Student: A tryptophan sits in a loop at this site on the target, an N-acetyltransferase. What are we starting with?

Target: MPTIRDATPADAAACAAIYAPYVTDTVISFEAVAPDADAMAARIAAAHVWLVAEDGGRPVGFAYGGEFNPREAYRWSCSVSVYLEPGRRRTGAGRALYEALFARLADLGYRRAAAGITLPNDASVGLHTAMGFEPVGTFPRIGRKFDAWHDVAWMQRDLG

Starting minibinder: DLAERFAEVERLLEELLREHPDDPRVRAMRSKNRAAARDPEYMRASHDVFEQMVSELAARFGRRLR

Folding the sequences together gives this model.
């Protein structure tokens, strides 16, 4: 099983490589242009928590969390995301990353975690359900990518 | 002097934590400032993030570096 640890900017190239296909080949990320290693390093440094799953001395997945919304009333709510290289989705790495991430975000003082999931994505909905998230609602046709409209389902859980 | 800047940010964050002891934004900023102060590679990658944190302290919390 992979080891979970804090990311550092040295992990940026590996995280960028994991993330890029989600940007260029799918609607799972709504970004239009995949960040390069320098951009990813800045994101790792800026995140409230960024964890990597490491196997054989290299990152094979990552998860991060931080502010849900900058407005003051939201200061106890975070948003979370997890990304795995393709062969890792059925190995428990996503659960391991999220278990560690939620503990860290709760320790910071966050009380709720929210995740937005571009549909269809039964694997992500299944993972989030297994991790204790419940559905909040779906925004129909809220994003546009690859000349098509996409729905986003929102789910949330308590962190304590 | 960079070390002095990290130390001043630490002081400002400790003041904020006395007022907002459970605020995850302030606790996260403290954790990141400490990581940057201890790790040269983190520091290089995080220069713009440090300046954004300084700006956030001023804009959102009314705290400025001297």
């Amino acid at each position: 099983m992979p080891t979970i640890r804090d990311a550092t900017p040295a992990d940026a190239a590996a995280c960028a490589a994991i993330y890029a296909p989600y940007v260029t080949d799918t609607v799972i990320s709504f970004e239009a242009v995949a960040p390069d290693a320098d951009a990813m390093a800045a994101r790792i440094a800026a995140a409230h928590v960024w964890l990597v799953a490491e196997d054989g001395g290299r990152p094979v997945g990552f998860a991060y969390g931080g502010e849900f919304n900058p407005r003051e009333a939201y200061r106890w709510s975070c948003s979370v995301s997890v990304y795995l290289e393709p062969g890792r989705r059925r190995t428990g790495a996503g659960r391991a990353l999220y278990e560690a991430l939620f503990a860290r975000l709760a320790d910071l003082g966050y009380r709720r975690a929210a995740a937005g999931i571009t549909l269809p994505n039964d694997a992500s909905v299944g993972l989030h359900t297994a991790m204790g998230f419940e559905p909040v609602g779906t925004f129909p046709r809220i994003g546009r990518k690859f000349d098509a409209w996409h729905d986003v389902a929102w789910m949330q859980r308590d962190l304590g | 002097d960079l070390a002095e800047r990290f130390a001043e940010v630490e002081r400002l964050l400790e003041e904020l934590l006395r007022e907002h002891p459970d605020d995850p934004r302030v606790r996260a900023m403290r954790s990141k400032n400490r990581a940057a102060a201890r790790d040269p590679e983190y520091m290089r990658a995080s220069h713009d993030v440090f300046e954004q944190m300084v700006s956030e302290l001023a804009a959102r919390f009314g705290r400025r570096l001297r």

Tutor: That is the target's Trp76, near Leu108, Gly109 and Tyr110. The site also includes the charged Glu67 and Glu72 and an alanine-rich helix beside Pro9. All structures and binding effects here are computed, not measured.

Student: What does P24D/E41L do to the binder?

Tutor: It is predicted to weaken binding greatly, leaving no reliable pose. The binder's Pro24, in its second helix, nestles against the target's Trp76, Leu108, Gly109 and Tyr110, where a charged aspartate probably fits poorly. Binder Glu41 has no steady contact to lose, though its mutation may contribute.

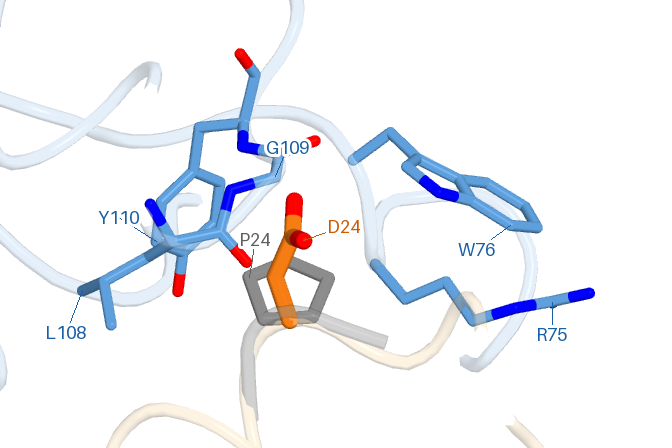
P24D, overlaid on the earlier pose near target Trp76, Leu108 and Tyr110, with the old side chain gray, the new one orange and target residues blue. Here and below, any dashes link polar atoms that lie close in one sampled model; the text counts only contacts that most of the models share.

Student: And D23E/A28E?

Tutor: Predicted binding is severely impaired, and the placement becomes uncertain. The binder's Ala28 lies against target His48, perhaps with no room for glutamate. Binder loop position 23, already near target Glu72, stays negative.

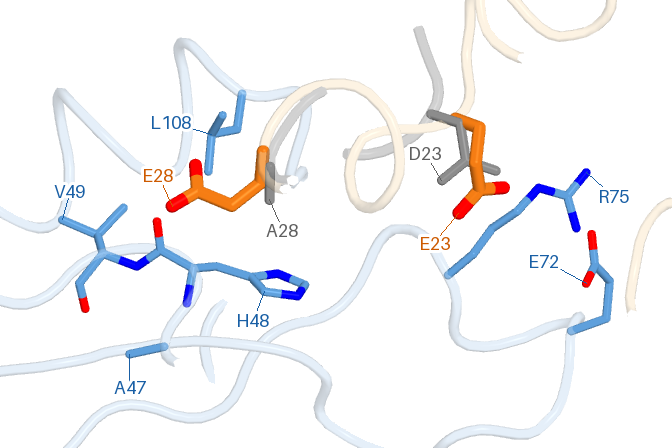
D23E/A28E, overlaid on the earlier pose near target His48, Glu72 and Leu108.

Student: How about P24L/A45K?

Tutor: This is predicted to weaken binding drastically, with no dependable complex. Leucine is nonpolar but lacks the compact ring of binder Pro24, while lysine puts bulk and charge where binder Ala45 meets target Pro9. Either could be responsible.

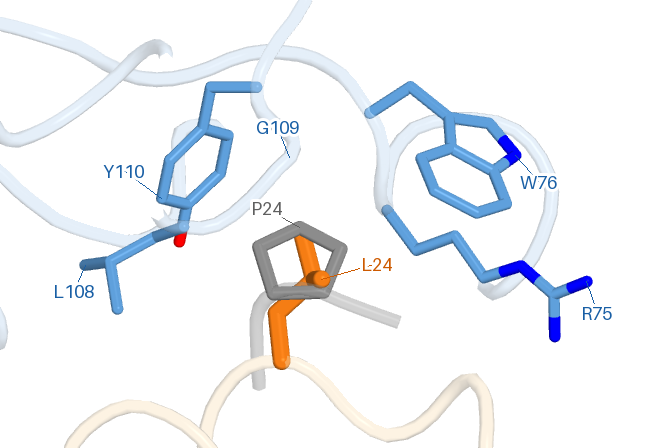
P24L beside target Trp76, Leu108 and Tyr110.

Student: What about D23S/S46N?

Tutor: The pair is predicted to improve binding and becomes the best design so far. Binder Ser23 removes a negative charge near target Glu72. In the binder's third helix, Asn46 rests on target Ala41 and Ala45, where serine only grazed Ala45. Binder Arg25 also gains a salt bridge to target Glu67. Both mutations could be helping.

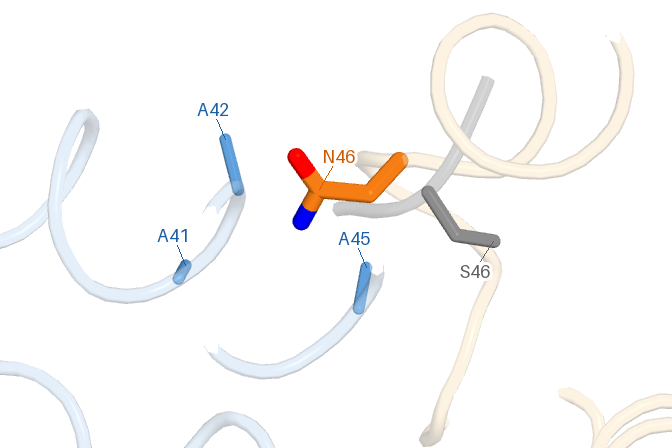
S46N beside target Ala41, Ala42 and Ala45.

Student: Building on that, N46L/M53S?

Tutor: It is predicted to impair binding. Binder Leu46 extends its contacts to target Pro9, but Ser53 only brushes target Ala46, which methionine covered. That loss may outweigh any gain.

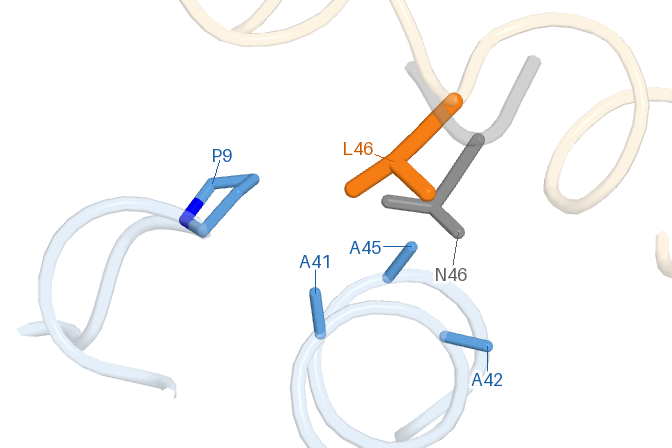
N46L beside target Pro9, Ala41 and Ala45.

Student: And N46Y/R60P?

Tutor: Binding is predicted to weaken sharply. Binder Tyr46 also reaches target Pro9, but replacing Arg60 removes its salt bridge to target Glu67 and its contact with target Pro70. Proline may also distort the binder's third helix.

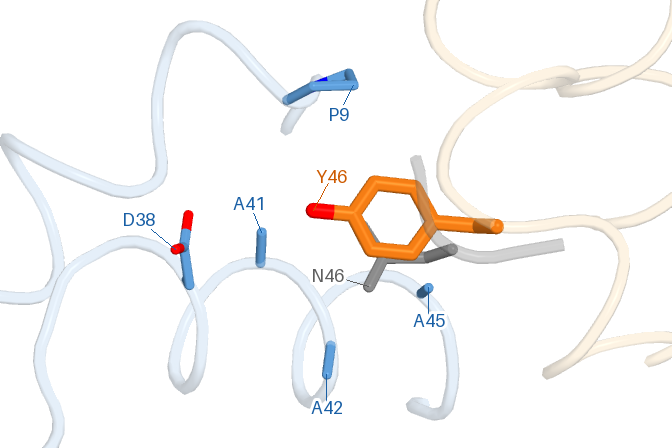
N46Y beside target Pro9, Ala41 and Ala45.

Student: What happens with M43P/V49F?

Tutor: These are predicted to impair binding greatly. Binder position 43 shifts from target Ala45 to Pro9, and Phe49 leans on target Ala42, which valine hardly reached. The contacts don't explain the drop, though proline may strain the helix.

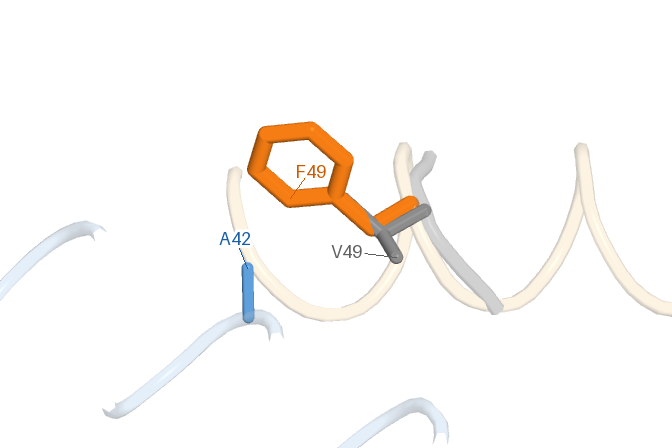
V49F beside target Ala42.

Student: How does R27E/N46S fare?

Tutor: Predicted binding is far weaker, without a trustworthy pose. The binder's Arg27 donates hydrogen bonds to the backbone of target Asp107 and Leu108, which glutamate cannot do. Ser46 was tolerated in the starting binder, so I suspect the charge reversal.

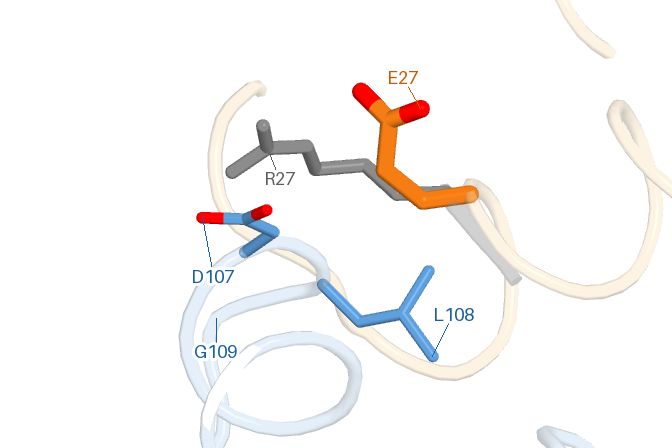
R27E beside target Asp107, Leu108 and Gly109.

Student: And E41A/N46F?

Tutor: The combination is predicted to weaken binding substantially. Binder position 41 only skims the target with either side chain. Phe46 finds no steady contact here, giving up asparagine's hold on target Ala41 and Ala45, and binder Arg25 loses contacts with target His48, Glu67 and Asn69.

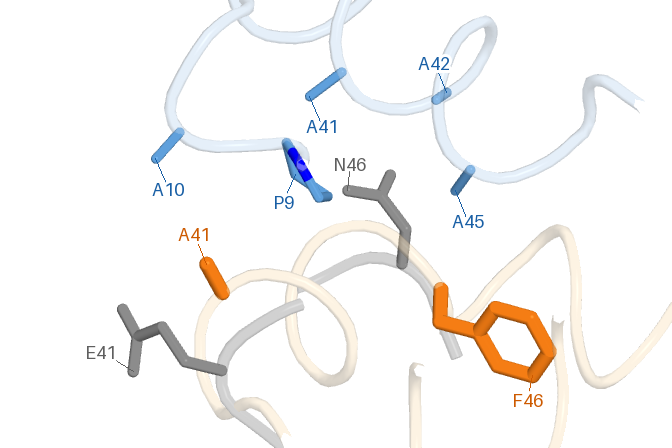
E41A/N46F near target Pro9, Ala10, Ala41 and Ala45.

Student: What about K32W/F50L?

Tutor: It is predicted to impair binding severely, and no convincing pose emerges. The binder's Lys32 hydrogen-bonds to the backbone of target Ile44, Ala45 and Ala47, around a helix end where carbonyls typically welcome a positive charge. Tryptophan probably cannot substitute. Binder Phe50 had only a glancing contact with target Ala45.

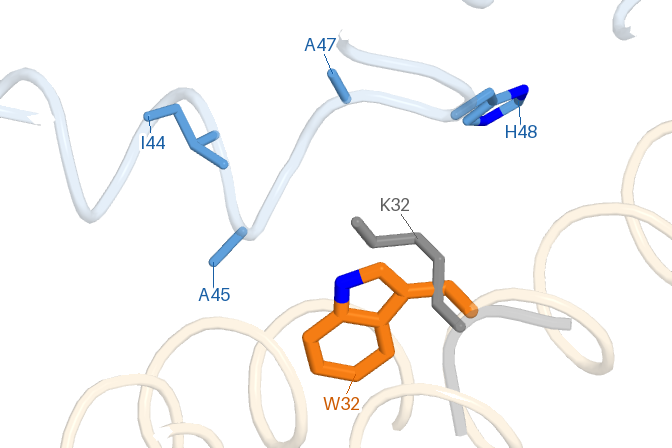
K32W, overlaid on the earlier pose near target Ile44, Ala45, Ala47 and His48.

Student: And R25Y/E41Y?

Tutor: Again binding is predicted to weaken greatly, with the binder's position unresolved. Its Arg25 forms salt bridges with target Glu67 and Glu72 and hydrogen bonds to the backbone between them. Tyrosine lacks that charge, which likely matters more than the change at peripheral binder position 41.

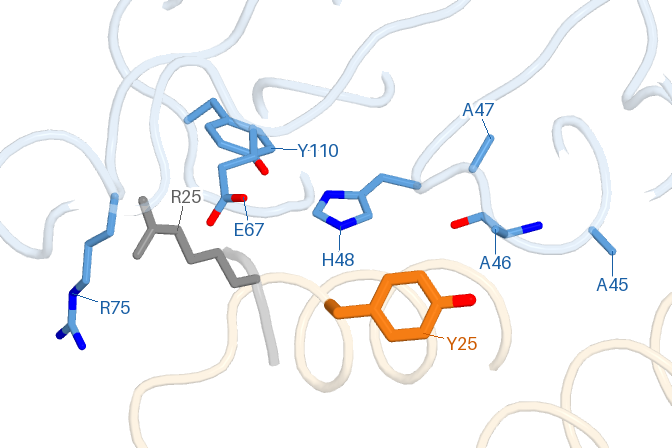
R25Y near target His48, Glu67 and Arg75.

Student: What does S23D/M53E do?

Tutor: It is predicted to strengthen binding, giving a new best design so far. Binder Glu53 lies against target Ala46 as methionine did, and binder Val49 settles onto target Ala42. Yet binder Asp23 restores the like charge near target Glu72, and binder Arg25 loses its bridge to target Glu67, so the contacts leave the gain largely unexplained.

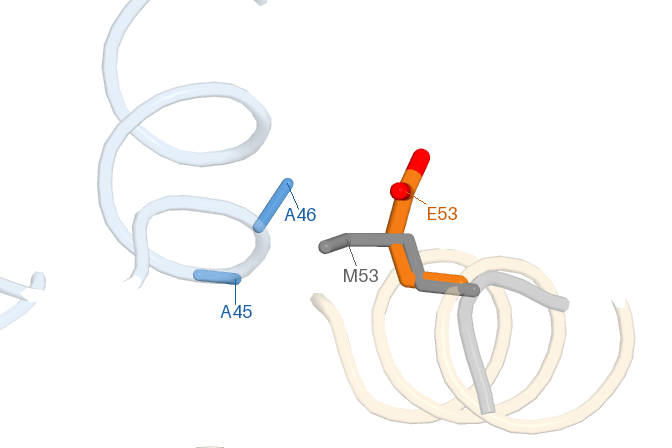
M53E beside target Ala45 and Ala46.

Student: From there, E53M/R60L?

Tutor: That is predicted to impair binding. Binder Met53 keeps the contact with target Ala46, but Leu60 loses arginine's salt bridge to target Glu67 and hydrogen bond to the target's Pro70 backbone. Undoing Glu53 may cost something too.

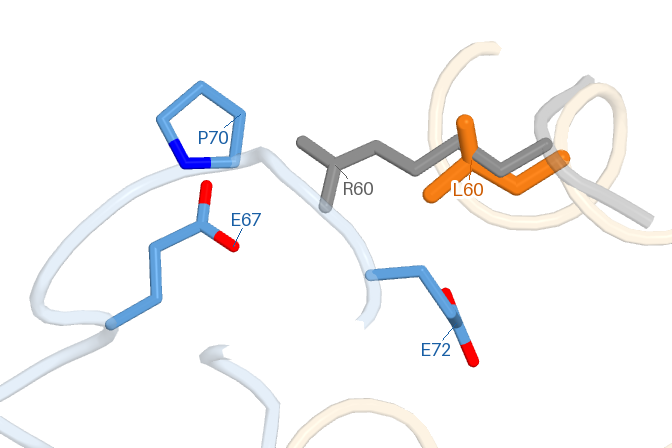
R60L near target Glu67, Pro70 and Glu72.

Student: How about R27F/Y42V?

Tutor: Predicted binding weakens dramatically, and the pose is no longer credible. Phenylalanine cannot supply binder Arg27's hydrogen bond to the target's Asp107 backbone, and valine is much smaller than binder Tyr42, which covers target Thr8 and Pro9.

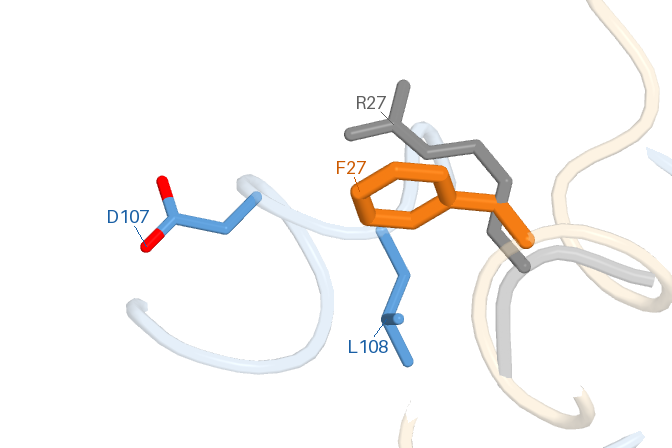
R27F, overlaid on the earlier pose near target Asp107 and Leu108.

Student: And A28S/Y42I?

Tutor: Together they are predicted to weaken binding. Binder Ser28 still meets target His48 and Leu108, though a hydroxyl may suit that spot less than alanine's methyl. Binder Ile42 keeps target Pro9 but loses Thr8.

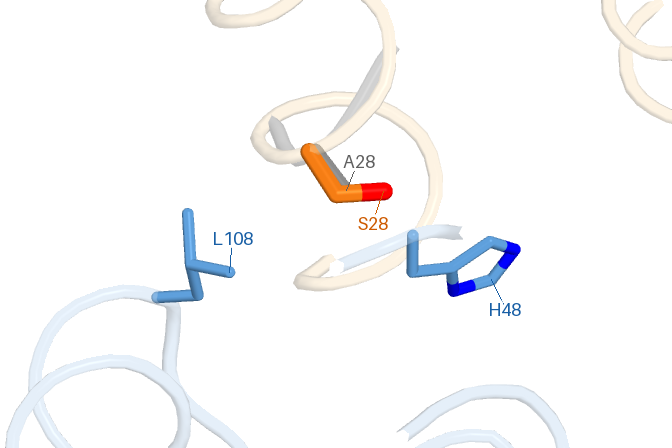
A28S beside target His48 and Leu108.

Student: What about Y42I/N46F?

Tutor: This is predicted to improve binding and is now the best design so far. Binder Ile42 holds target Pro9, while Phe46 trades asparagine's contact with target Ala41 for Pro9 and Ile44, keeping Ala45. Binder Val49 spreads onto target Ala45 and Ala46. Each mutation appeared earlier in a losing pair, so context matters: perhaps the smaller isoleucine lets the ring settle onto this nonpolar patch.

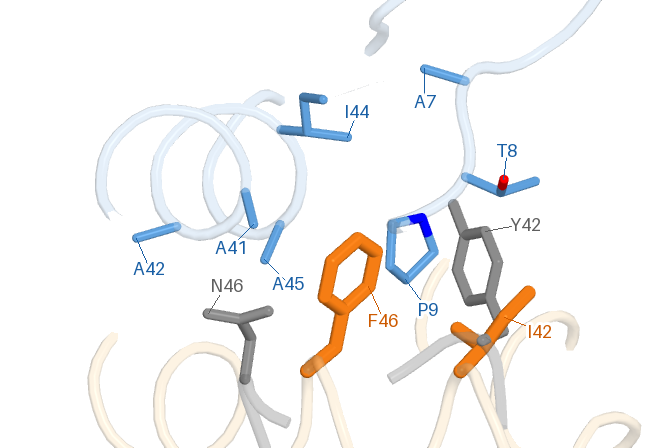
Y42I/N46F beside target Thr8, Pro9, Ile44 and Ala45.

Student: On that design, E53S/R60I?

Tutor: It is predicted to impair binding heavily. Binder Ser53 scarcely reaches target Ala46, and Ile60 gives up the salt bridge to target Glu67 and the contact with Pro70, only grazing Glu72. Both losses probably count.

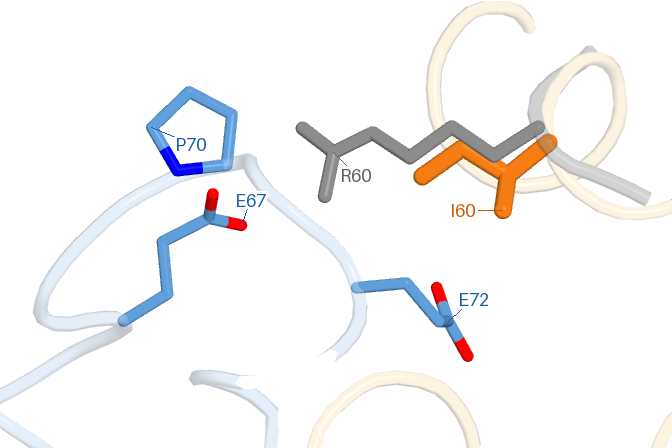
R60I near target Glu67, Pro70 and Glu72.

Student: And P24I/F61I?

Tutor: Binding is predicted to weaken greatly. Binder Ile24 touches the same target residues as proline, though binder Asp22 leaves target Trp76 and Ile61 loses a faint contact with target Glu72. That explains little; proline may help shape the start of its helix.

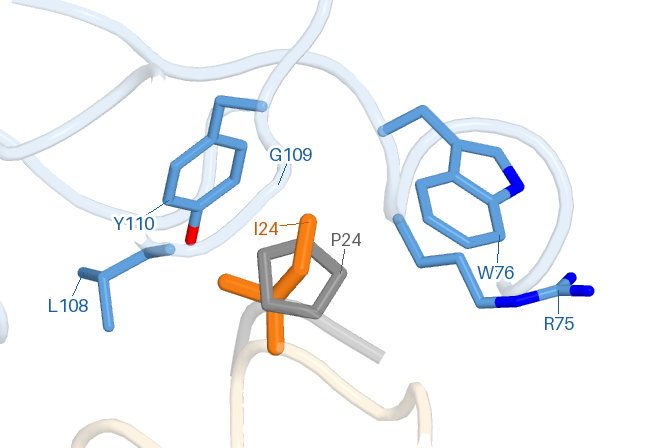
P24I beside target Trp76, Leu108 and Tyr110.

Student: Which design comes out best overall?

Tutor: The one carrying Y42I/S46F/M53E relative to the start. It is predicted to bind far more strongly, with a confidently modelled interface.

Final minibinder: DLAERFAEVERLLEELLREHPDDPRVRAMRSKNRAAARDPEIMRAFHDVFEQEVSELAARFGRRLR

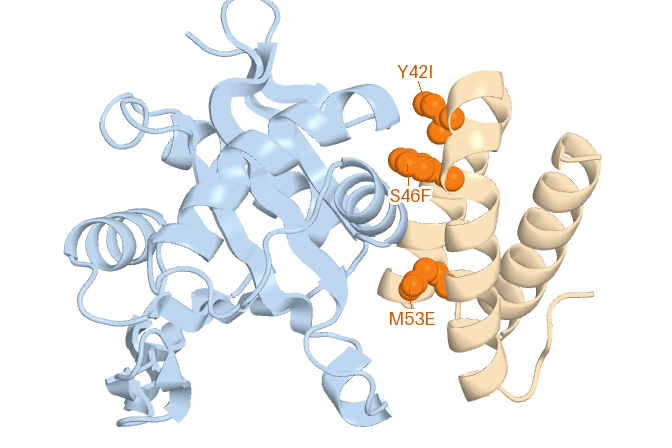
The whole final complex, with the target pale blue, the binder pale orange and side chains that differ from the start as orange spheres.

Student: So what does this target want from a binder?

Tutor: On the binder's second helix, the predictions favor Pro24 against target Trp76 and Tyr110, and a small Ala28 against target His48. They favor long, positive side chains around these: Arg25 for target Glu72, Arg27 for the backbone at target Asp107 and Leu108, and Lys32 for the end of the target's alanine-rich helix.

On the third helix, they favor nonpolar cover for target Pro9 and the nearby alanines, from binder Ile42 paired with Phe46, alongside Ala45 and Val49. Binder position 53 seems to need enough length to reach target Ala46, as glutamate has, and Arg60 supplies a positive partner for target Glu67.

They argue against replacing Pro24 or those positive residues, enlarging Ala28, shortening position 53 to serine, or putting proline within the third helix. Since the mutations come in pairs, each single-position preference remains an inference.